Side-chain replacements in a minibinder against a thioredoxin-like protein

The target is thioredoxin-like isoform X1 from Ptychodera flava.

Target sequence: MLFISPTLQRDSENETNKMSVRTIYEQAELNDIKNNIGDRVLVMMISAWWHERSEDFIPTYKALAREFRALNFIKTDIAASPGIAANYEINQLPSFLFFRNSNEMRGNRIEGLDEKTLRCTLERLDKL

Starting binder sequence: MKVVILSYNPGKDFDLVVIRLKVPGNPEHTAYVYIPPGQEPFVARVDDPDVQEEVIRQVKAQLQ

All structures and binding effects described here are computed predictions, not experimental measurements.

If aspartate 13 to glutamine and tyrosine 32 to isoleucine were adopted in the starting binder, would they be worth keeping? No, predicted binding declines. Asp13, in a binder loop, hydrogen-bonds to the target's His51 and Leu93 backbone, while Tyr32, on the binder's third strand, rests against target Ala86. The variant cannot be placed reliably, and neither replacement can be blamed alone. The starting design remains the current lead.

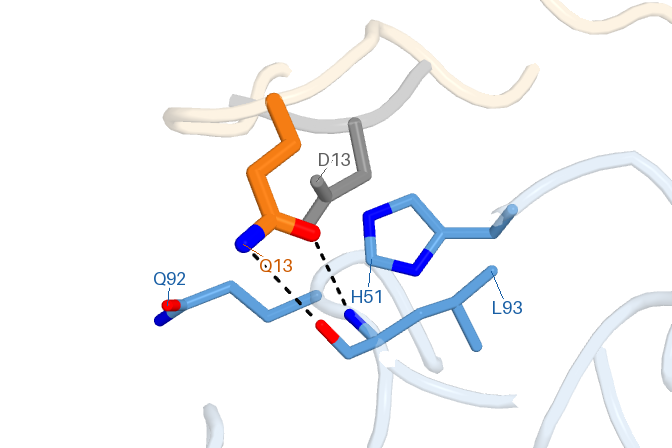
Aspartate 13 to glutamine near target His51, Gln92 and Leu93, with the old side chain gray, the new one orange and target residues blue. Each close-up shows one of several predicted models, with close polar atoms joined by dashes; the text counts only contacts that most of the models share.

If you tried tyrosine 32 to methionine with valine 43 to glutamate, what would you anticipate? A decline in predicted binding. The pair removes the ring touching target Ala86 and puts a charge on the fourth strand, where Val43 has no lasting target contact. The variant's position is uncertain, leaving the cause unresolved.

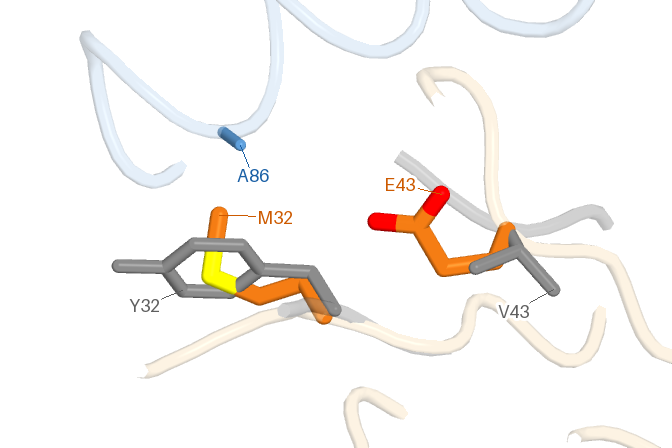
Tyrosine 32 to methionine and valine 43 to glutamate, overlaid on the earlier pose with target Ala86.

Suppose someone swapped aspartate 13 to leucine and arginine 45 to serine. Would that be an upgrade? No, a predicted downgrade, with no dependable binding arrangement. Leucine's side chain cannot reproduce aspartate's hydrogen bonds, which may contribute. The binder's loop residue Arg45 has no steady target contact here, but its replacement could also matter.

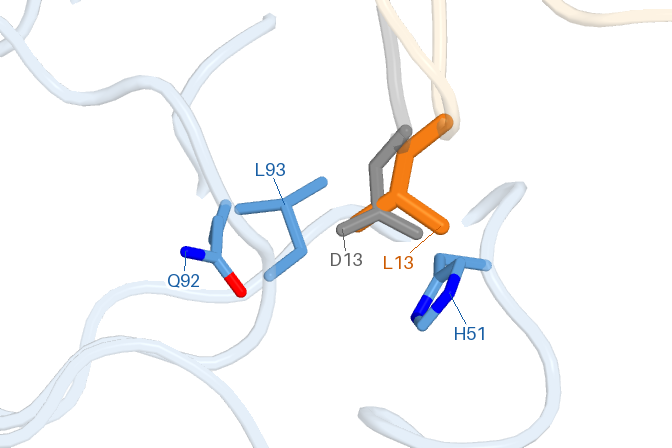
Aspartate 13 to leucine beside target His51, Gln92 and Leu93.

Would tyrosine 34 to phenylalanine make the binder better? Yes, it is predicted to be far better. On the third strand, Tyr34 touches target Ile78 and Pro82; Phe34 keeps both and adds Trp50 and Ala79. The binder's Arg45 also gains a hydrogen bond to the target's Ala80 backbone. Removing the polar hydroxyl probably lets the ring settle into this nonpolar patch. This variant becomes the current lead.

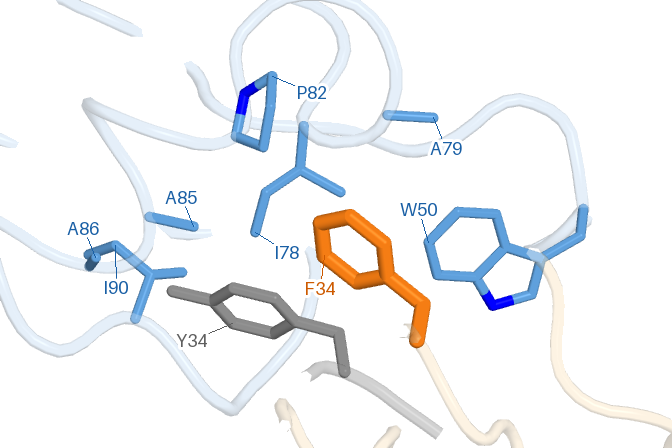
Tyrosine 34 to phenylalanine among target Trp50, Ile78, Ala79 and Pro82.

Is the interaction likely to be reinforced by aspartate 13 to tyrosine? No, it is predicted to be severely undermined. In the current lead, Asp13 lies against target His51 and Gln92 and hydrogen-bonds to the backbones of Asn91 and Leu93. A bulky ring may disturb this close fit, though the variant gives no trustworthy pose to check.

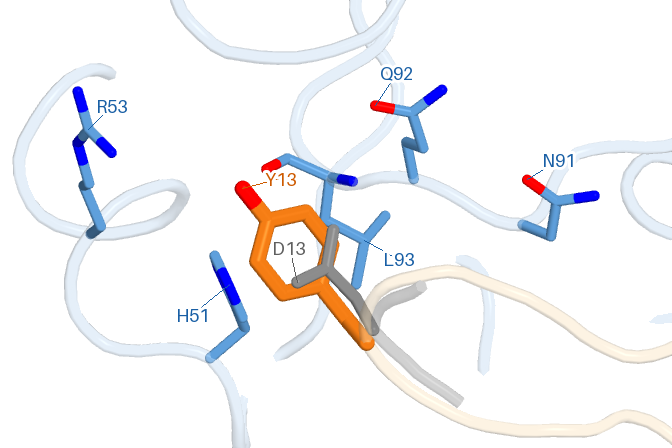
Aspartate 13 to tyrosine, overlaid on the earlier pose near target His51, Asn91, Gln92 and Leu93.

Is phenylalanine 34 to alanine deleterious to binding? Yes, strongly so in the prediction, and the binder has no clear placement. Alanine's methyl group presumably cannot fill the space among target Trp50, Ile78, Ala79 and Pro82. Taken with the tyrosine comparison, this suggests the position needs both bulk and nonpolar character.

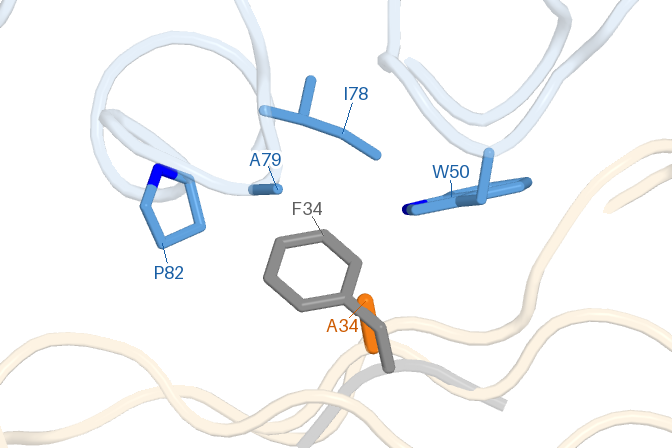
Phenylalanine 34 to alanine with target Trp50, Ile78, Ala79 and Pro82.

If proline 10 to glutamate were adopted, would it be worth keeping? Not especially; predicted binding barely changes. Either residue only grazes target Asn91, so this loop position seems to contribute little directly. The current lead keeps proline.

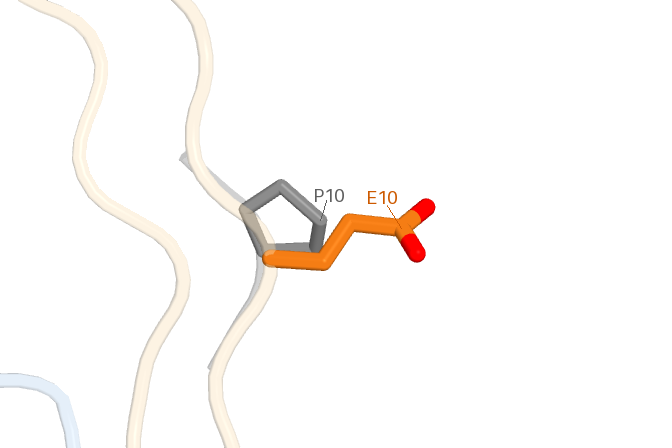
Proline 10 to glutamate, with no target residue near enough to be drawn.

If you tried phenylalanine 14 to histidine, what would you anticipate? A steep decline in predicted binding. From its loop, Phe14 nestles among target Trp50, Ile78, Ile90, Asn91 and Leu93, a largely hydrophobic group. The histidine variant has no reliable pose; its smaller, more polar ring is probably a poor match for these neighbors.

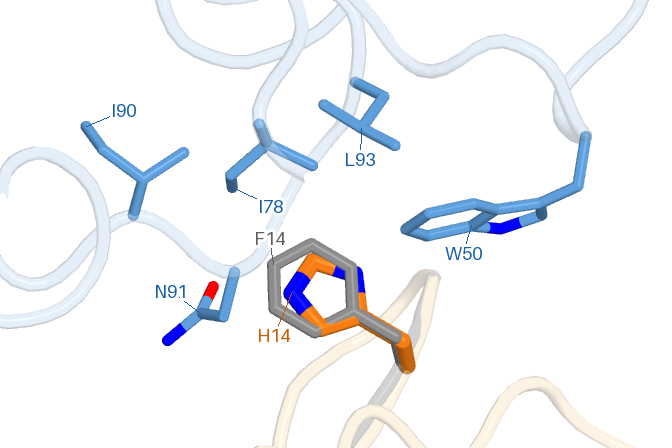
Phenylalanine 14 to histidine, overlaid on the earlier pose among target Trp50, Ile78, Ile90, Asn91 and Leu93.

Suppose someone swapped asparagine 9 to arginine. Would that be an upgrade? Yes, a predicted upgrade. Asn9, on the first strand, makes no persistent target contact, whereas the longer arginine reaches target Glu89 and lies against it. Its positive charge plausibly suits that acidic neighbor. Arg9 joins Phe34 in the current lead.

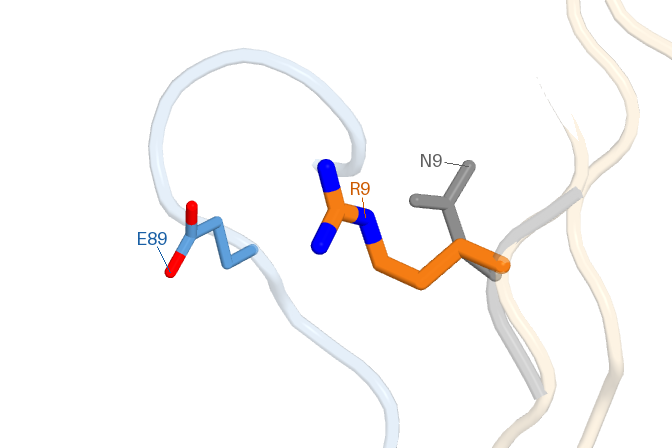
Asparagine 9 to arginine beside target Glu89.

Would arginine 9 to isoleucine make the binder better? Probably not; the prediction looks worse. The contact with target Glu89 disappears, and the binder's Phe34 loses a contact with target Ala85. Like asparagine, isoleucine appears to lack the reach and charge that serve this position.

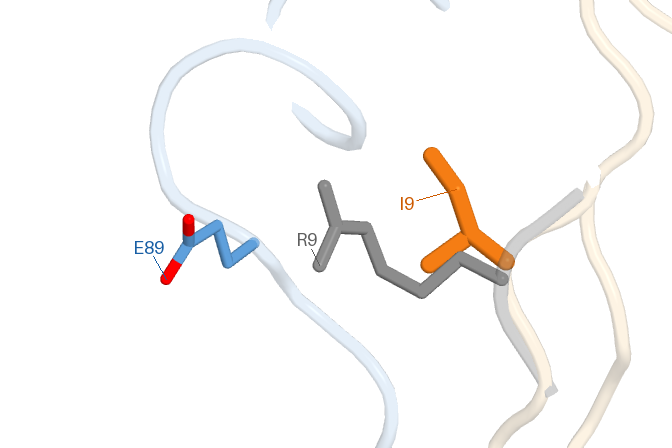
Arginine 9 to isoleucine beside target Glu89.

Is the interaction likely to be reinforced by arginine 45 to methionine? No, it is expected to weaken. In the current lead, Arg45 hydrogen-bonds to the backbones of target Tyr25 and Ala80, forms a salt bridge with Glu26 and touches Pro82. Methionine retains only the Pro82 contact, and the binder's Phe34 loses target Ala79. Giving up all these polar interactions is the likely cost.

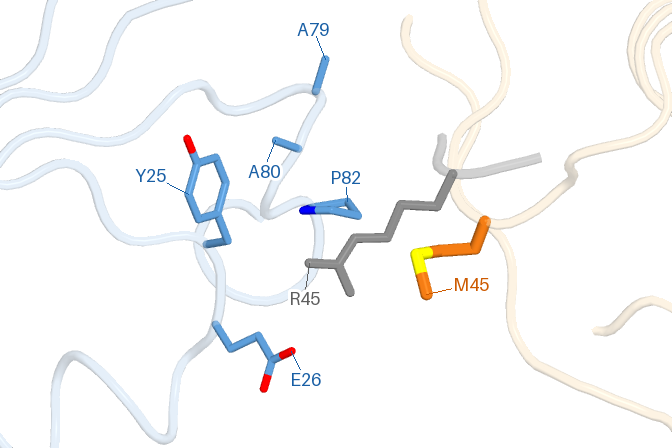
Arginine 45 to methionine near target Tyr25, Glu26, Ala80 and Pro82.

Is alanine 44 to isoleucine deleterious to binding? Yes, it is predicted to be. On the fourth strand, isoleucine keeps alanine's contact with target Pro82 and adds Ala79. However, the binder's Phe34 and Phe42 both lose Ala79, and its Arg45 loses the hydrogen bond to target Tyr25. The branched side chain seems to crowd out its neighbors.

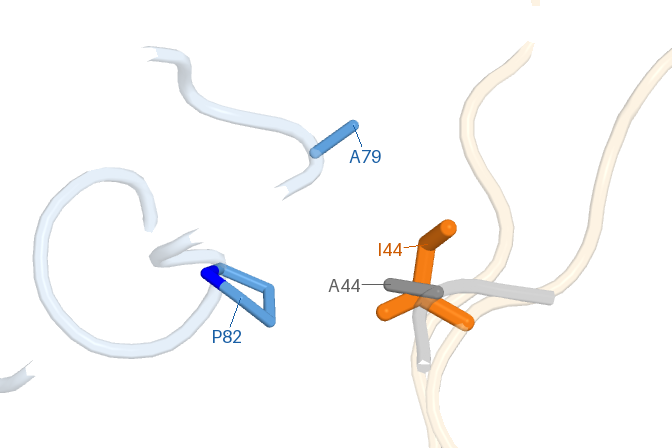
Alanine 44 to isoleucine against target Ala79 and Pro82.

If phenylalanine 14 to tyrosine and leucine 16 to glutamine were adopted, would they be worth keeping? No, predicted binding falls sharply, and no convincing pose emerges. Phe14 occupies the hydrophobic patch around target Ile78, while Leu16, on the binder's second strand, covers target Ala85 and Ala86. Both replacements bring polar groups to nonpolar surfaces, a plausible penalty, but this trial cannot separate their effects.

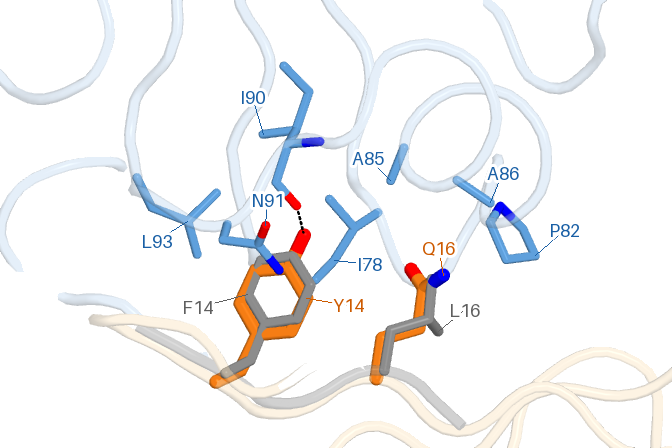
Phenylalanine 14 to tyrosine and leucine 16 to glutamine near target Ile78, Ala85, Ala86, Ile90 and Leu93.

If you tried arginine 45 to glutamine, what would you anticipate? Essentially no change in predicted binding. Glutamine loses the links to target Tyr25 and Glu26 but keeps the Pro82 contact and the Ala80 backbone hydrogen bond. Since methionine lacks that bond and fares worse, it may matter more than the salt bridge. The current lead retains arginine.

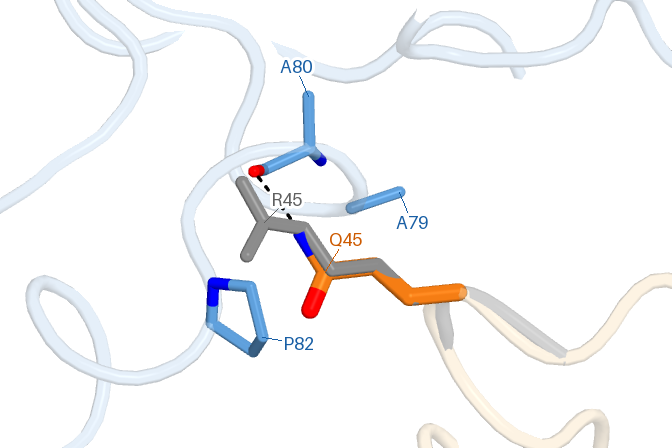
Arginine 45 to glutamine near target Ala79, Ala80 and Pro82, with the old binder overlaid on the new pose.

Suppose someone swapped proline 36 to valine and phenylalanine 42 to valine. Would that be an upgrade? Yes, binding is predicted to improve. In its loop, Val36 touches target Trp50 as proline does; on the fourth strand, Val42 keeps target Trp49 and Trp50 but gives up Ala79. The binder's Gln39 gains target Trp50, and its Ala44 picks up Ala79. Meanwhile, binder Asp13 stops packing against target His51 and Leu93, and binder Phe14 leaves Trp50. The interface seems to resettle, and neither replacement earns the credit alone. Both enter the current lead.

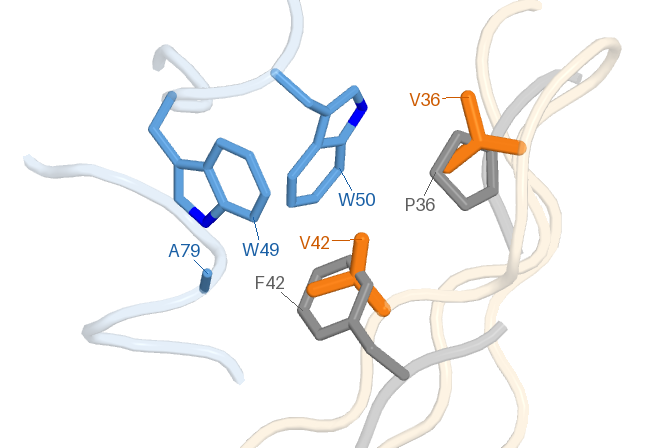
Proline 36 to valine and phenylalanine 42 to valine with target Trp49, Trp50 and Ala79.

Would arginine 9 to phenylalanine with aspartate 13 to tryptophan make the binder better? Probably not; the prediction looks far worse. Phe9 still touches target Glu89 but lacks the hydrogen bonds that Arg9 now makes to the target backbone at Ala85 and Ile90. Trp13 adds packing against target His51 and Leu93 but loses the backbone pairing with Asn91. The binder's Gln39 and Arg45 also lose target Trp50 and Tyr25, respectively. Extra aromatic surface apparently fails to repay these losses.

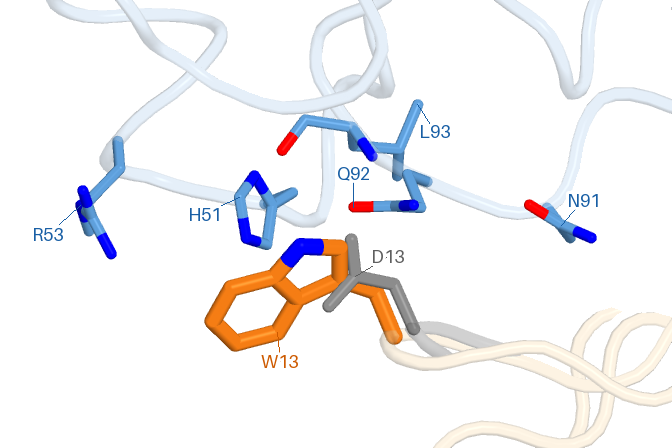
Aspartate 13 to tryptophan near target His51, Asn91, Gln92 and Leu93.

Is the interaction likely to be reinforced by arginine 9 to leucine with glutamine 39 to tyrosine? No, it is predicted to be greatly weakened. Leu9 merely brushes target Ala86, giving up arginine's hydrogen bonds and its contact with Glu89. In a binder loop, Tyr39 keeps target Trp50 and adds Trp49. Losing arginine is a plausible cause, given the isoleucine trial at position 9, but tyrosine may contribute.

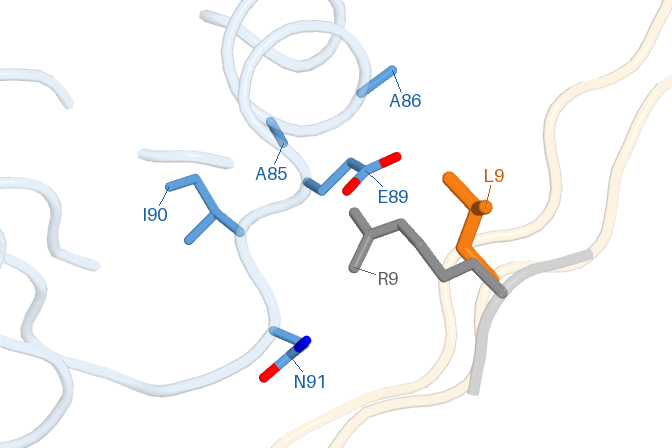
Arginine 9 to leucine near target Ala85, Ala86, Glu89 and Ile90.

Is alanine 44 to tyrosine deleterious to binding? Yes, the predicted loss is large. Tyrosine keeps target Ala79 and Pro82 and hydrogen-bonds to Trp50, which the binder's Phe14 also regains. Yet binder Phe34 and Gln39 lose target Trp50, and binder Val42 loses target Trp49. As with isoleucine, bulk here seems to disrupt the surrounding fit.

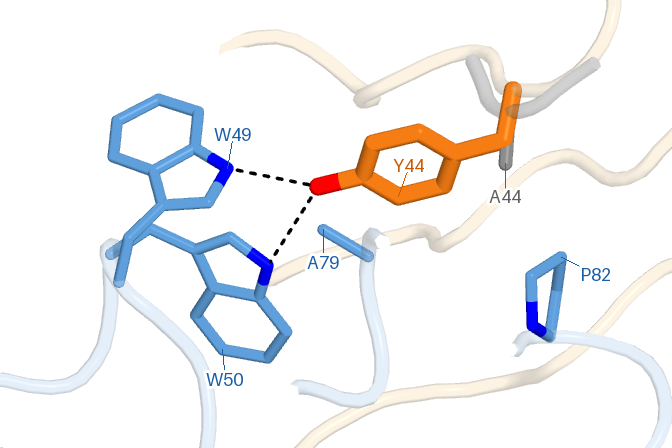
Alanine 44 to tyrosine among target Trp49, Trp50, Ala79 and Pro82.

If lysine 12 to histidine were adopted, would it be worth keeping? Not especially; predicted binding is about the same, and lysine stays. Both loop residues touch target Gln92 and pair with Asn91 backbone to backbone, which may explain the tolerance. Target Trp50 gains binder Phe14 and loses Phe34 and Gln39, so that same shift probably does not by itself explain the Tyr44 result.

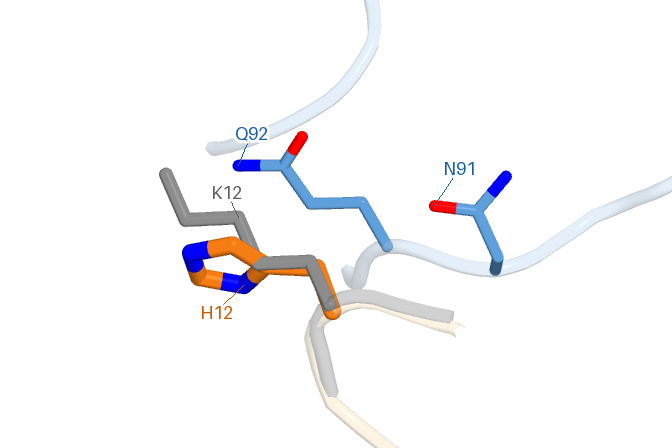
Lysine 12 to histidine beside target Asn91 and Gln92.

The best design overall carries asparagine 9 to arginine, tyrosine 34 to phenylalanine, proline 36 to valine and phenylalanine 42 to valine. It is predicted to bind far better than the start, with a confidently modelled interface.

Final binder sequence: MKVVILSYRPGKDFDLVVIRLKVPGNPEHTAYVFIVPGQEPVVARVDDPDVQEEVIRQVKAQLQ

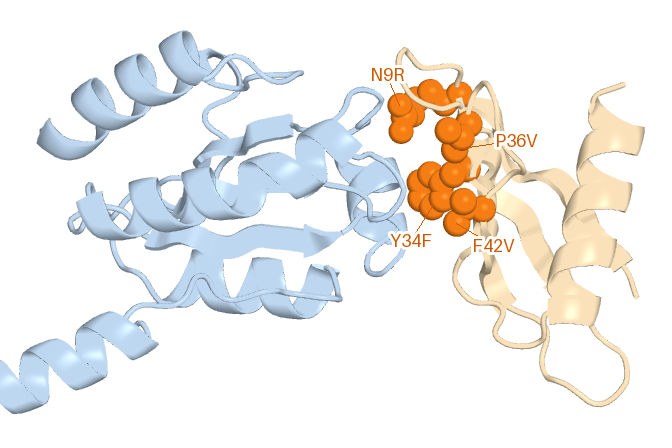
The final complex, with the target pale blue, the binder pale orange and side chains that differ from the start as orange spheres.

Against this target, the predictions favor nonpolar rings at binder positions 14 and 34, both meeting target Ile78, with binder Leu16 covering target Ala85 and Ala86. Around them, they favor arginine at 9 to reach target Glu89 and the nearby backbone, aspartate at 13 against the target's Asn91 to Leu93 loop, and arginine or glutamine at 45 to hydrogen-bond with target Ala80. Valines at 36 and 42 are favored as a pair beside target Trp50, while binder positions 10 and 12 tolerate the replacements tried.

The predictions argue against adding polarity at 14 or 34, shrinking 34 to alanine, putting hydrophobic residues at 9 or 45, and enlarging 13 or 44, where a bigger side chain can gain contacts while the design as a whole fares worse.